The target is a bacterial protein from the candidate phyla that contains a C-terminal domain of the kind found in the transcription elongation factors GreA and GreB. Its site spans helices bearing both charged and hydrophobic side chains, a loop and a short piece of strand.

Target sequence: MEGKVFHITKEKMKELKKEYEELVVSERDKVVGVEAPKILESEDVNPEFISFQEDMEKLRSRIDELKDILENHQLIKKPPKEKQVFVDLGAKVKIDVAGKKDEFTIMGTLEANPNLGKISNESPVGRALLGHKIGDEVVVFSPHKKVYKIRDIKYEVG

The starting design is an 86-residue minibinder with three helices: GRPPTKFEKFKALILETKARVKKYGSPNKELYLKQYREHLEKLIRRGDVTPEEARELREALDELDRVFEESQRKQRAVDRRIRSLQ

Structure prediction before any mutation:
């Protein structure tokens, strides 16, 4: 993940920022507001402390993940009107594939959700459609060959 | 083999804690350092460690303290940057 840029909406960034802030407070409160188990019972490590330590490490791991995303993100923004004829991050794309009409929105991977019609810009289909315009036919192998005809592009994210 | 000495057991615990802090971070050094320094004093009072071993353990705890401080400094800088996000 190092060197990776996370493309996220402003709404997602605010959600992750809120989660980060809540987890930092929760981490502090678990140490201050609850007496931590003794580390040593006699001369051996206390089993209750081991469990507490594991919980704190899981919490820290999530905090670090959020830190990485929040420090290495770029907001998805609506492109200038003259460039909205091209597929970019945040585009809602209407397509014809195999004689059927479909539509989806190109998002960053963190916001991809096929059930909501959101595909990742890093997916085979997403990567293939980026940069194309209305009227283009795009061939994608995923895993079978499919031809996507771009019928419309709209920008509602940003 | 022979069971570890009290010195060896405590040194291993301090080193393991240092490794965990480097890997996972820690929000509060007092959780560990207070208890570890108290334990060192008990080992000294009971004669369970030599003066040389006590010095080595004290140095290990001082290094653990520095690792905690670095972790906390990094966290504070990150927290400020994240809080400023609009």
């Amino acid at each position: 993940m190092e060197g990776k840029v996370f493309h996220i909406t402003k709404e997602k960034m605010k959600e992750l920022k809120k989660e980060y802030e809540e987890l930092v407070v929760s981490e502090r409160d678990k140490v201050v507001g609850v007496e931590a188990p003794k580390i040593l019972e006699s001369e051996d490590v206390n089993p209750e402390f081991i469990s507490f330590q594991e919980d704190m490490e899981k919490l820290r791991s999530r905090i670090d993940e959020l830190k990485d995303i929040l420090e290495n993100h770029q907001l998805i923004k609506k492109p200038p009107k003259e460039k909205q004829v091209f597929v970019d991050l945040g585009a809602k794309v209407k397509i014809d594939v195999a004689g059927k009409k479909d539509e989806f929105t190109i998002m960053g991977t963190l916001e991809a959700n096929p059930n909501l019609g959101k595909i990742s810009n890093e997916s085979p289909v997403g990567r293939a459609l980026l940069g194309h315009k209305i009227g283009d036919e795009v061939v994608v192998f995923s895993p079978h060959k499919k031809v996507y005809k771009i019928r419309d592009i709209k920008y509602e994210v940003g | 083999g022979r069971p570890p000495t009290k010195f060896e057991k405590f040194k291993a615990l301090i080193l393991e804690t240092k490794a965990r802090v480097k890997k996972y971070g820690s929000p509060n050094k007092e959780l560990y350092l207070k208890q570890y320094r108290e334990h060192l004093e008990k080992l000294i009072r009971r004669g369970d460690v030599t003066p040389e071993e006590a010095r080595e353990l004290r140095e290990a705890l001082d290094e653990l303290d520095r690792v905690f401080e670095e972790s906390q400094r990094k966290q504070r800088a990150v927290d400020r940057r994240i809080r400023s996000l609009q």

All structures and binding effects described here are computed, and none has been measured. Each mutant is made from the best design so far, called the parent, and compared with it.

What does V78->I do in the binder's third helix? Predicted binding is unchanged. Isoleucine lies against the target's K67 and E71 just as valine does, so its extra carbon finds no new partner.

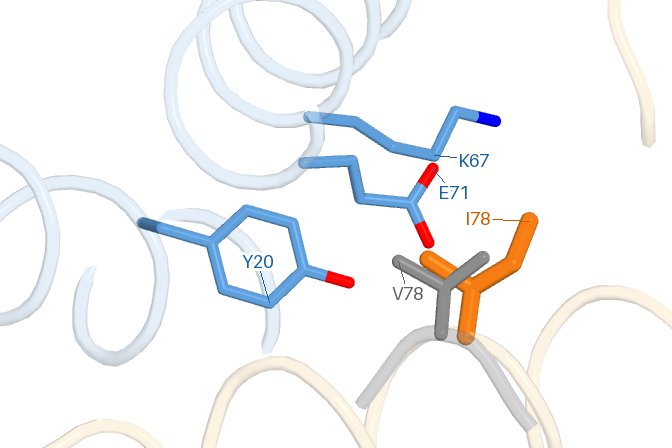
V78->I beside target Y20, K67 and E71, with the old side chain gray, the new one orange and target residues blue. In every panel, a dashed line is a polar contact in that particular model; the text counts only contacts that most of the models share.

How does R46->K fare in the second helix? Computed binding stays about level. Arginine forms a salt bridge with target E43, whereas lysine makes no lasting contact, which suggests that the bridge is dispensable.

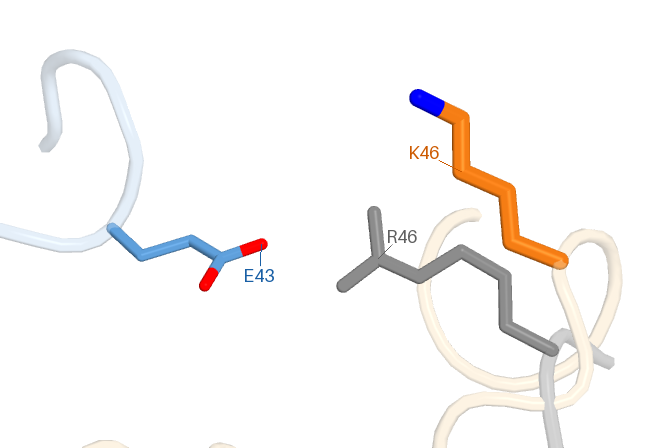
R46->K near target E43.

What follows from P27->H, early in the second helix? The modelled interaction is about as strong as before. Proline rests against target E27 and V31; histidine keeps E27, gives up V31 and hydrogen-bonds to target R60. Binder Q75 loses its own hydrogen bond to R60, so gains and losses may cancel.

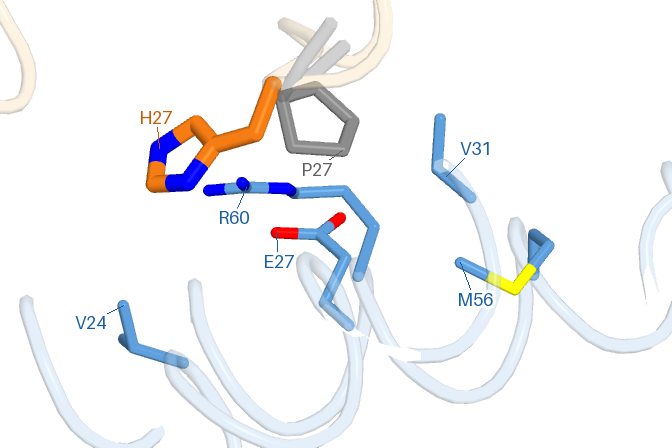
P27->H with target E27, V31, M56 and R60.

What is the effect of Y36->R in the second helix? Predicted binding is reduced. Tyrosine leans on I39 in the target's loop, but with arginine the binder cannot be placed reliably. A flexible, charged side chain is probably a poor substitute for a ring against this hydrophobic residue.

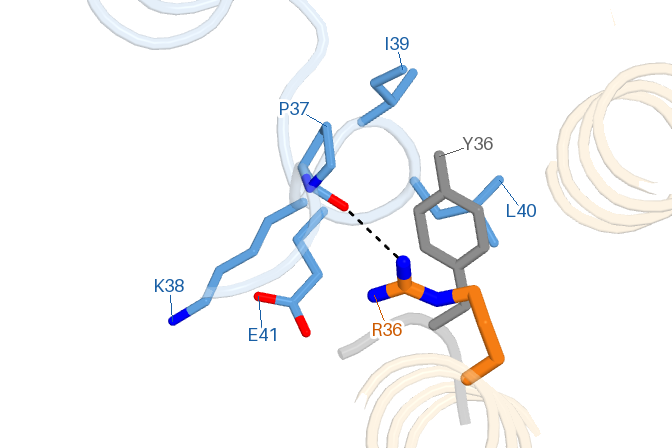
Y36->R beside the target loop from P37 to E41.

How about I82->R in the third helix? Computed binding goes down sharply. Isoleucine nestles among target Y20, K67 and L70, and the mutant has no dependable bound arrangement. The likely reason is that arginine brings a charge into a largely nonpolar niche, next to the already positive K67.

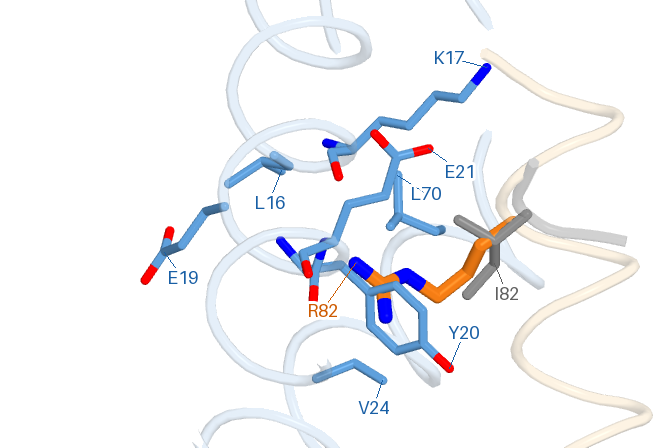
I82->R laid onto the parent's pose, with target residues including K17, Y20 and L70.

What happens with N28->M in the second helix? The modelled interaction gets much stronger. Asparagine touches only target V31, while methionine also reaches F52 and M56. A long, flexible, nonpolar side chain seems to cover this hydrophobic patch far better than a short amide, even though binder Y24 loses a backbone hydrogen bond with target R60. This mutant becomes the parent.

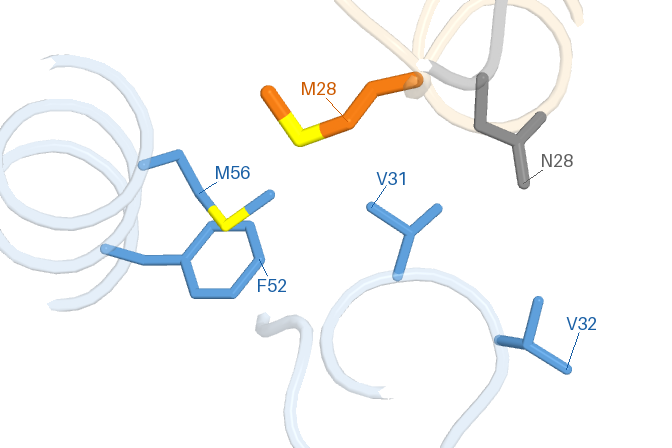
N28->M among target V31, V32, F52 and M56.

With M28 in place, what does R46->H do? Predicted binding holds about steady. Histidine, like lysine earlier, gives up the salt bridge to target E43 and finds no replacement, again suggesting that little depends on that pairing.

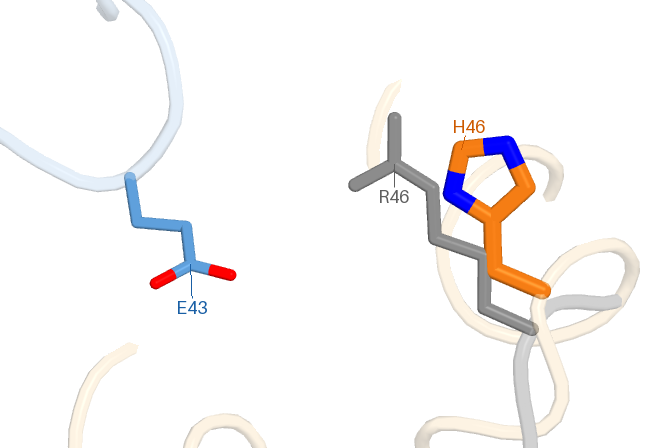
R46->H near target E43.

What comes of L85->M in the binder's tail? Computed binding hardly moves. Methionine loses leucine's contact with target M13 but still sits against L70 and H73, and the backbone hydrogen bond with target K17 survives. Either hydrophobic side chain appears to serve.

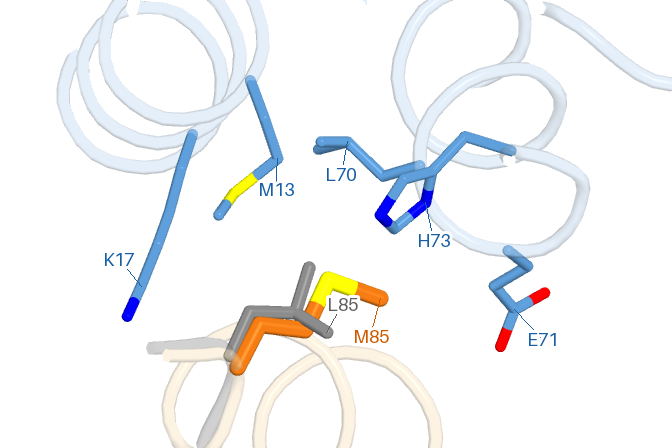
L85->M with target M13, K17, L70 and H73.

How does D62->E affect the design in its third helix? It is expected neither to help nor to hurt. The charge is the same, and neither side chain has a persistent partner on the target.

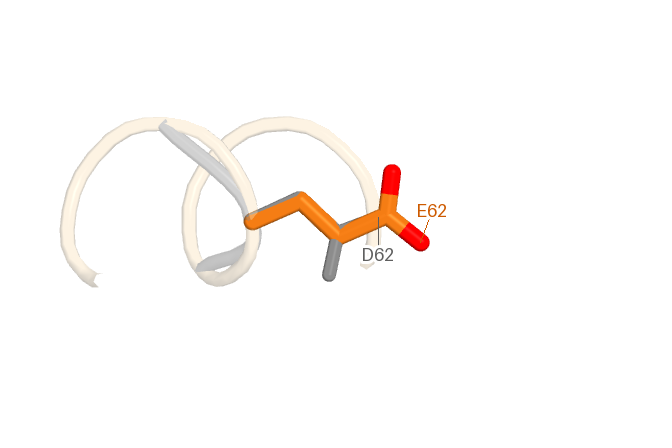
D62->E, with no target residue close enough to be drawn.

And V21->K, in the first helix? Predicted binding is improved. Neither valine nor lysine makes steady contact with the target, so the effect appears indirect. Binder K23 now rests against target E57, binder Y24 hydrogen-bonds to target Q53, and binder P27 meets target R28. Meanwhile binder R20 stops leaning on Q53, and binder Q75 loses its hydrogen bond to target R60. The neighbouring segment may settle differently, though the contacts do not show why. The new parent carries N28->M/V21->K.

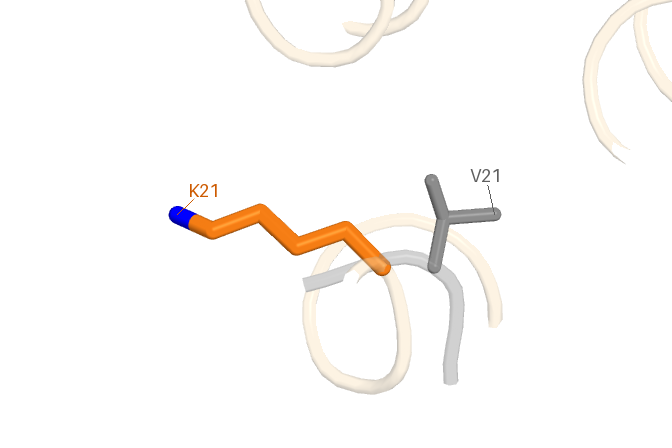
V21->K, with no target residue close enough to be drawn.

What does K42->R bring to the second helix? Predicted binding is unchanged. One positive side chain replaces another, and neither holds on to the target.

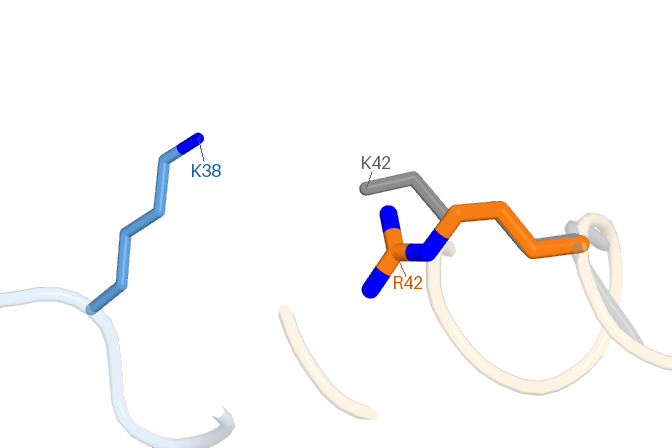
K42->R near target K38.

How does F10->L fare in the first helix? The modelled interaction stays much the same. Phenylalanine only grazes target L40, and leucine has no stable contact. Binder M28 also loses the contact with target F49 that it has in this parent, at no evident cost.

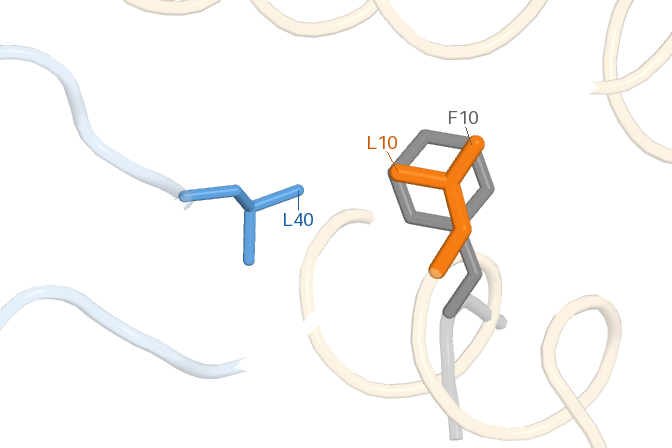
F10->L near target L40.

What is the result of R20->H in the first helix? Computed binding remains close to the parent's. Arginine's salt bridge with target E57 disappears and histidine offers nothing in exchange, so this bridge too seems optional.

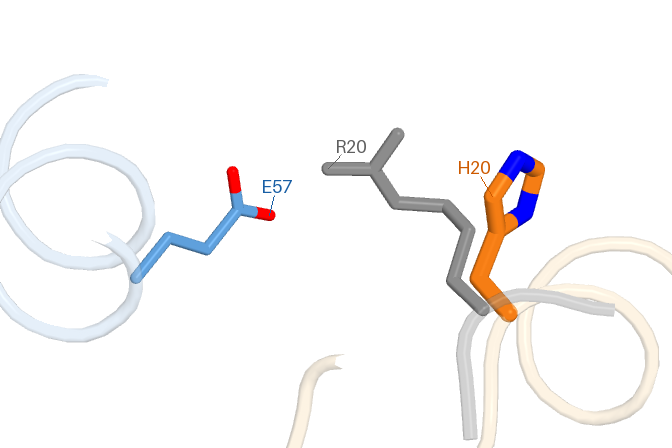
R20->H near target E57.

What happens with M28->I in the second helix? It is expected to hurt binding. Isoleucine still meets target V31, F52 and M56 but misses F49, and binder P27 loses contact with target E27. Since the F49 contact also vanishes harmlessly with F10->L, that loss alone is an unlikely explanation. The shorter, branched side chain may fit the patch less well and shift its neighbour. Methionine stays.

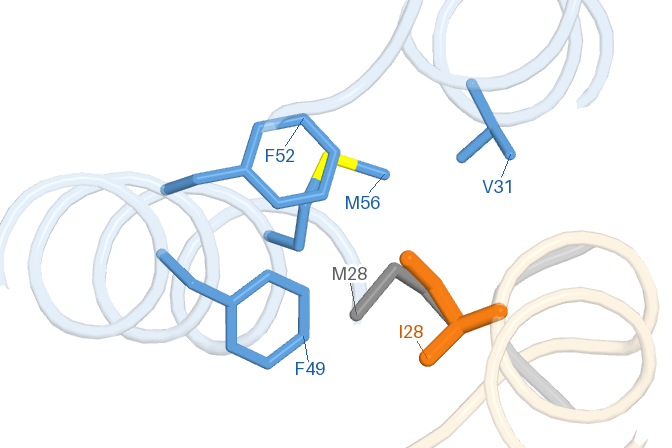
M28->I among target V31, F49, F52 and M56.

Where does R81->K, in the third helix, leave the design? Predicted binding is essentially the same. Lysine keeps the positive charge but does not maintain arginine's salt bridge with target E71, which apparently contributes little.

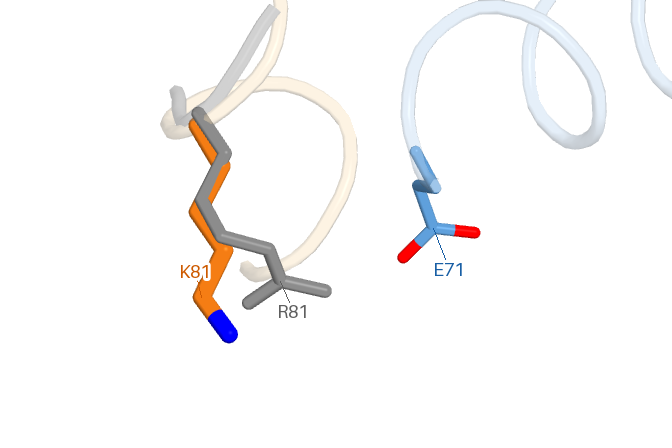
R81->K near target E71.

What does R20->N do in the first helix? The modelled interaction gets weaker. Asparagine merely brushes target E57, where arginine forms a salt bridge. Histidine loses that bridge without penalty, so the likelier cause lies nearby: binder K23 comes away from E57, and binder Y24 loses its hydrogen bond to target Q53. Asparagine, which tends to be unfavorable within helices, may unsettle this segment.

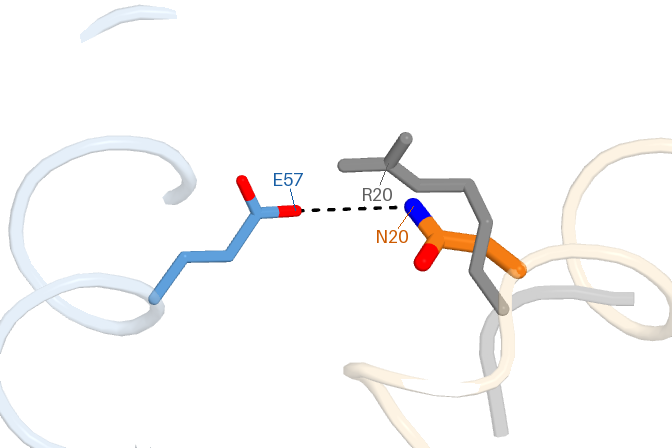
R20->N near target E57.

What follows from R83->F in the third helix? Computed binding shows no clear change. The backbone hydrogen bond with target K17 persists, and the ring adds contacts with target Y20 and E21. The contacts do not explain why these additions bring no gain.

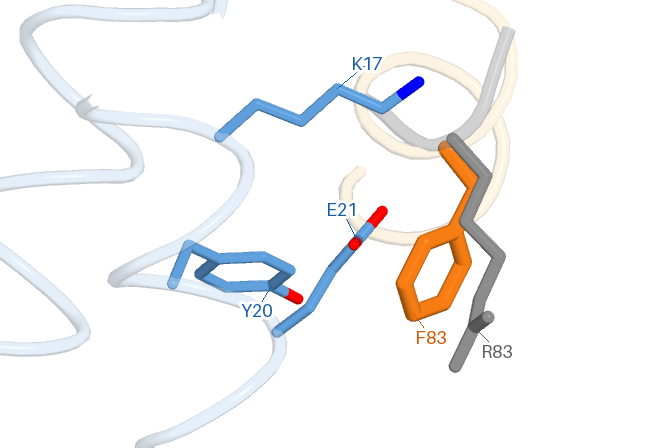
R83->F with target K17, Y20 and E21.

The best design overall carries N28->M/V21->K, and its predicted binding is greatly improved over the start, with a confidently modelled interface. Its sequence is: GRPPTKFEKFKALILETKARKKKYGSPMKELYLKQYREHLEKLIRRGDVTPEEARELREALDELDRVFEESQRKQRAVDRRIRSLQ

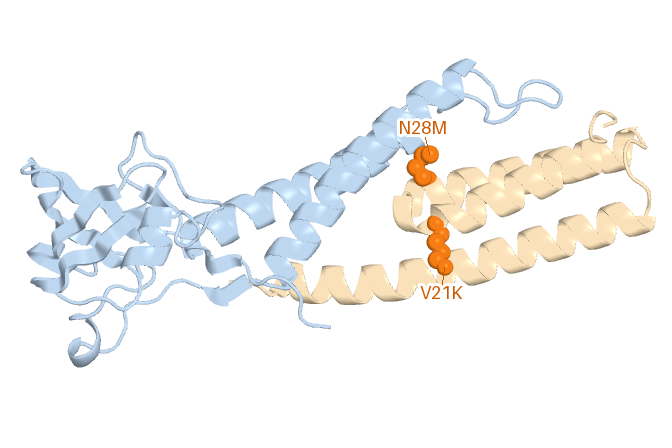
The whole final complex, with the target pale blue, the binder pale orange and the side chains that differ from the start as orange spheres.

The predictions favor a binder that covers this target's hydrophobic patches. At binder position 28, methionine suits the surface formed by target V31, F49, F52 and M56, doing better than isoleucine and far better than asparagine. Binder I82 supplies a nonpolar side chain for target Y20, K67 and L70, and binder Y36 supplies a ring for target I39; arginine is best avoided at both. Binder L13, Y32, Q35 and H39 also engage the target's loop, though their importance is untested, and position 85 accepts leucine or methionine against target L70 and H73.

Around target Q53 and E57, the predictions favor lysine over valine at binder position 21, apparently through the contacts of binder K23 and Y24, and arginine or histidine over asparagine at position 20. The salt bridges from binder R20, R46 and R81 can each be lost with little computed effect, so they look less valuable than a well-fitted hydrophobic side chain.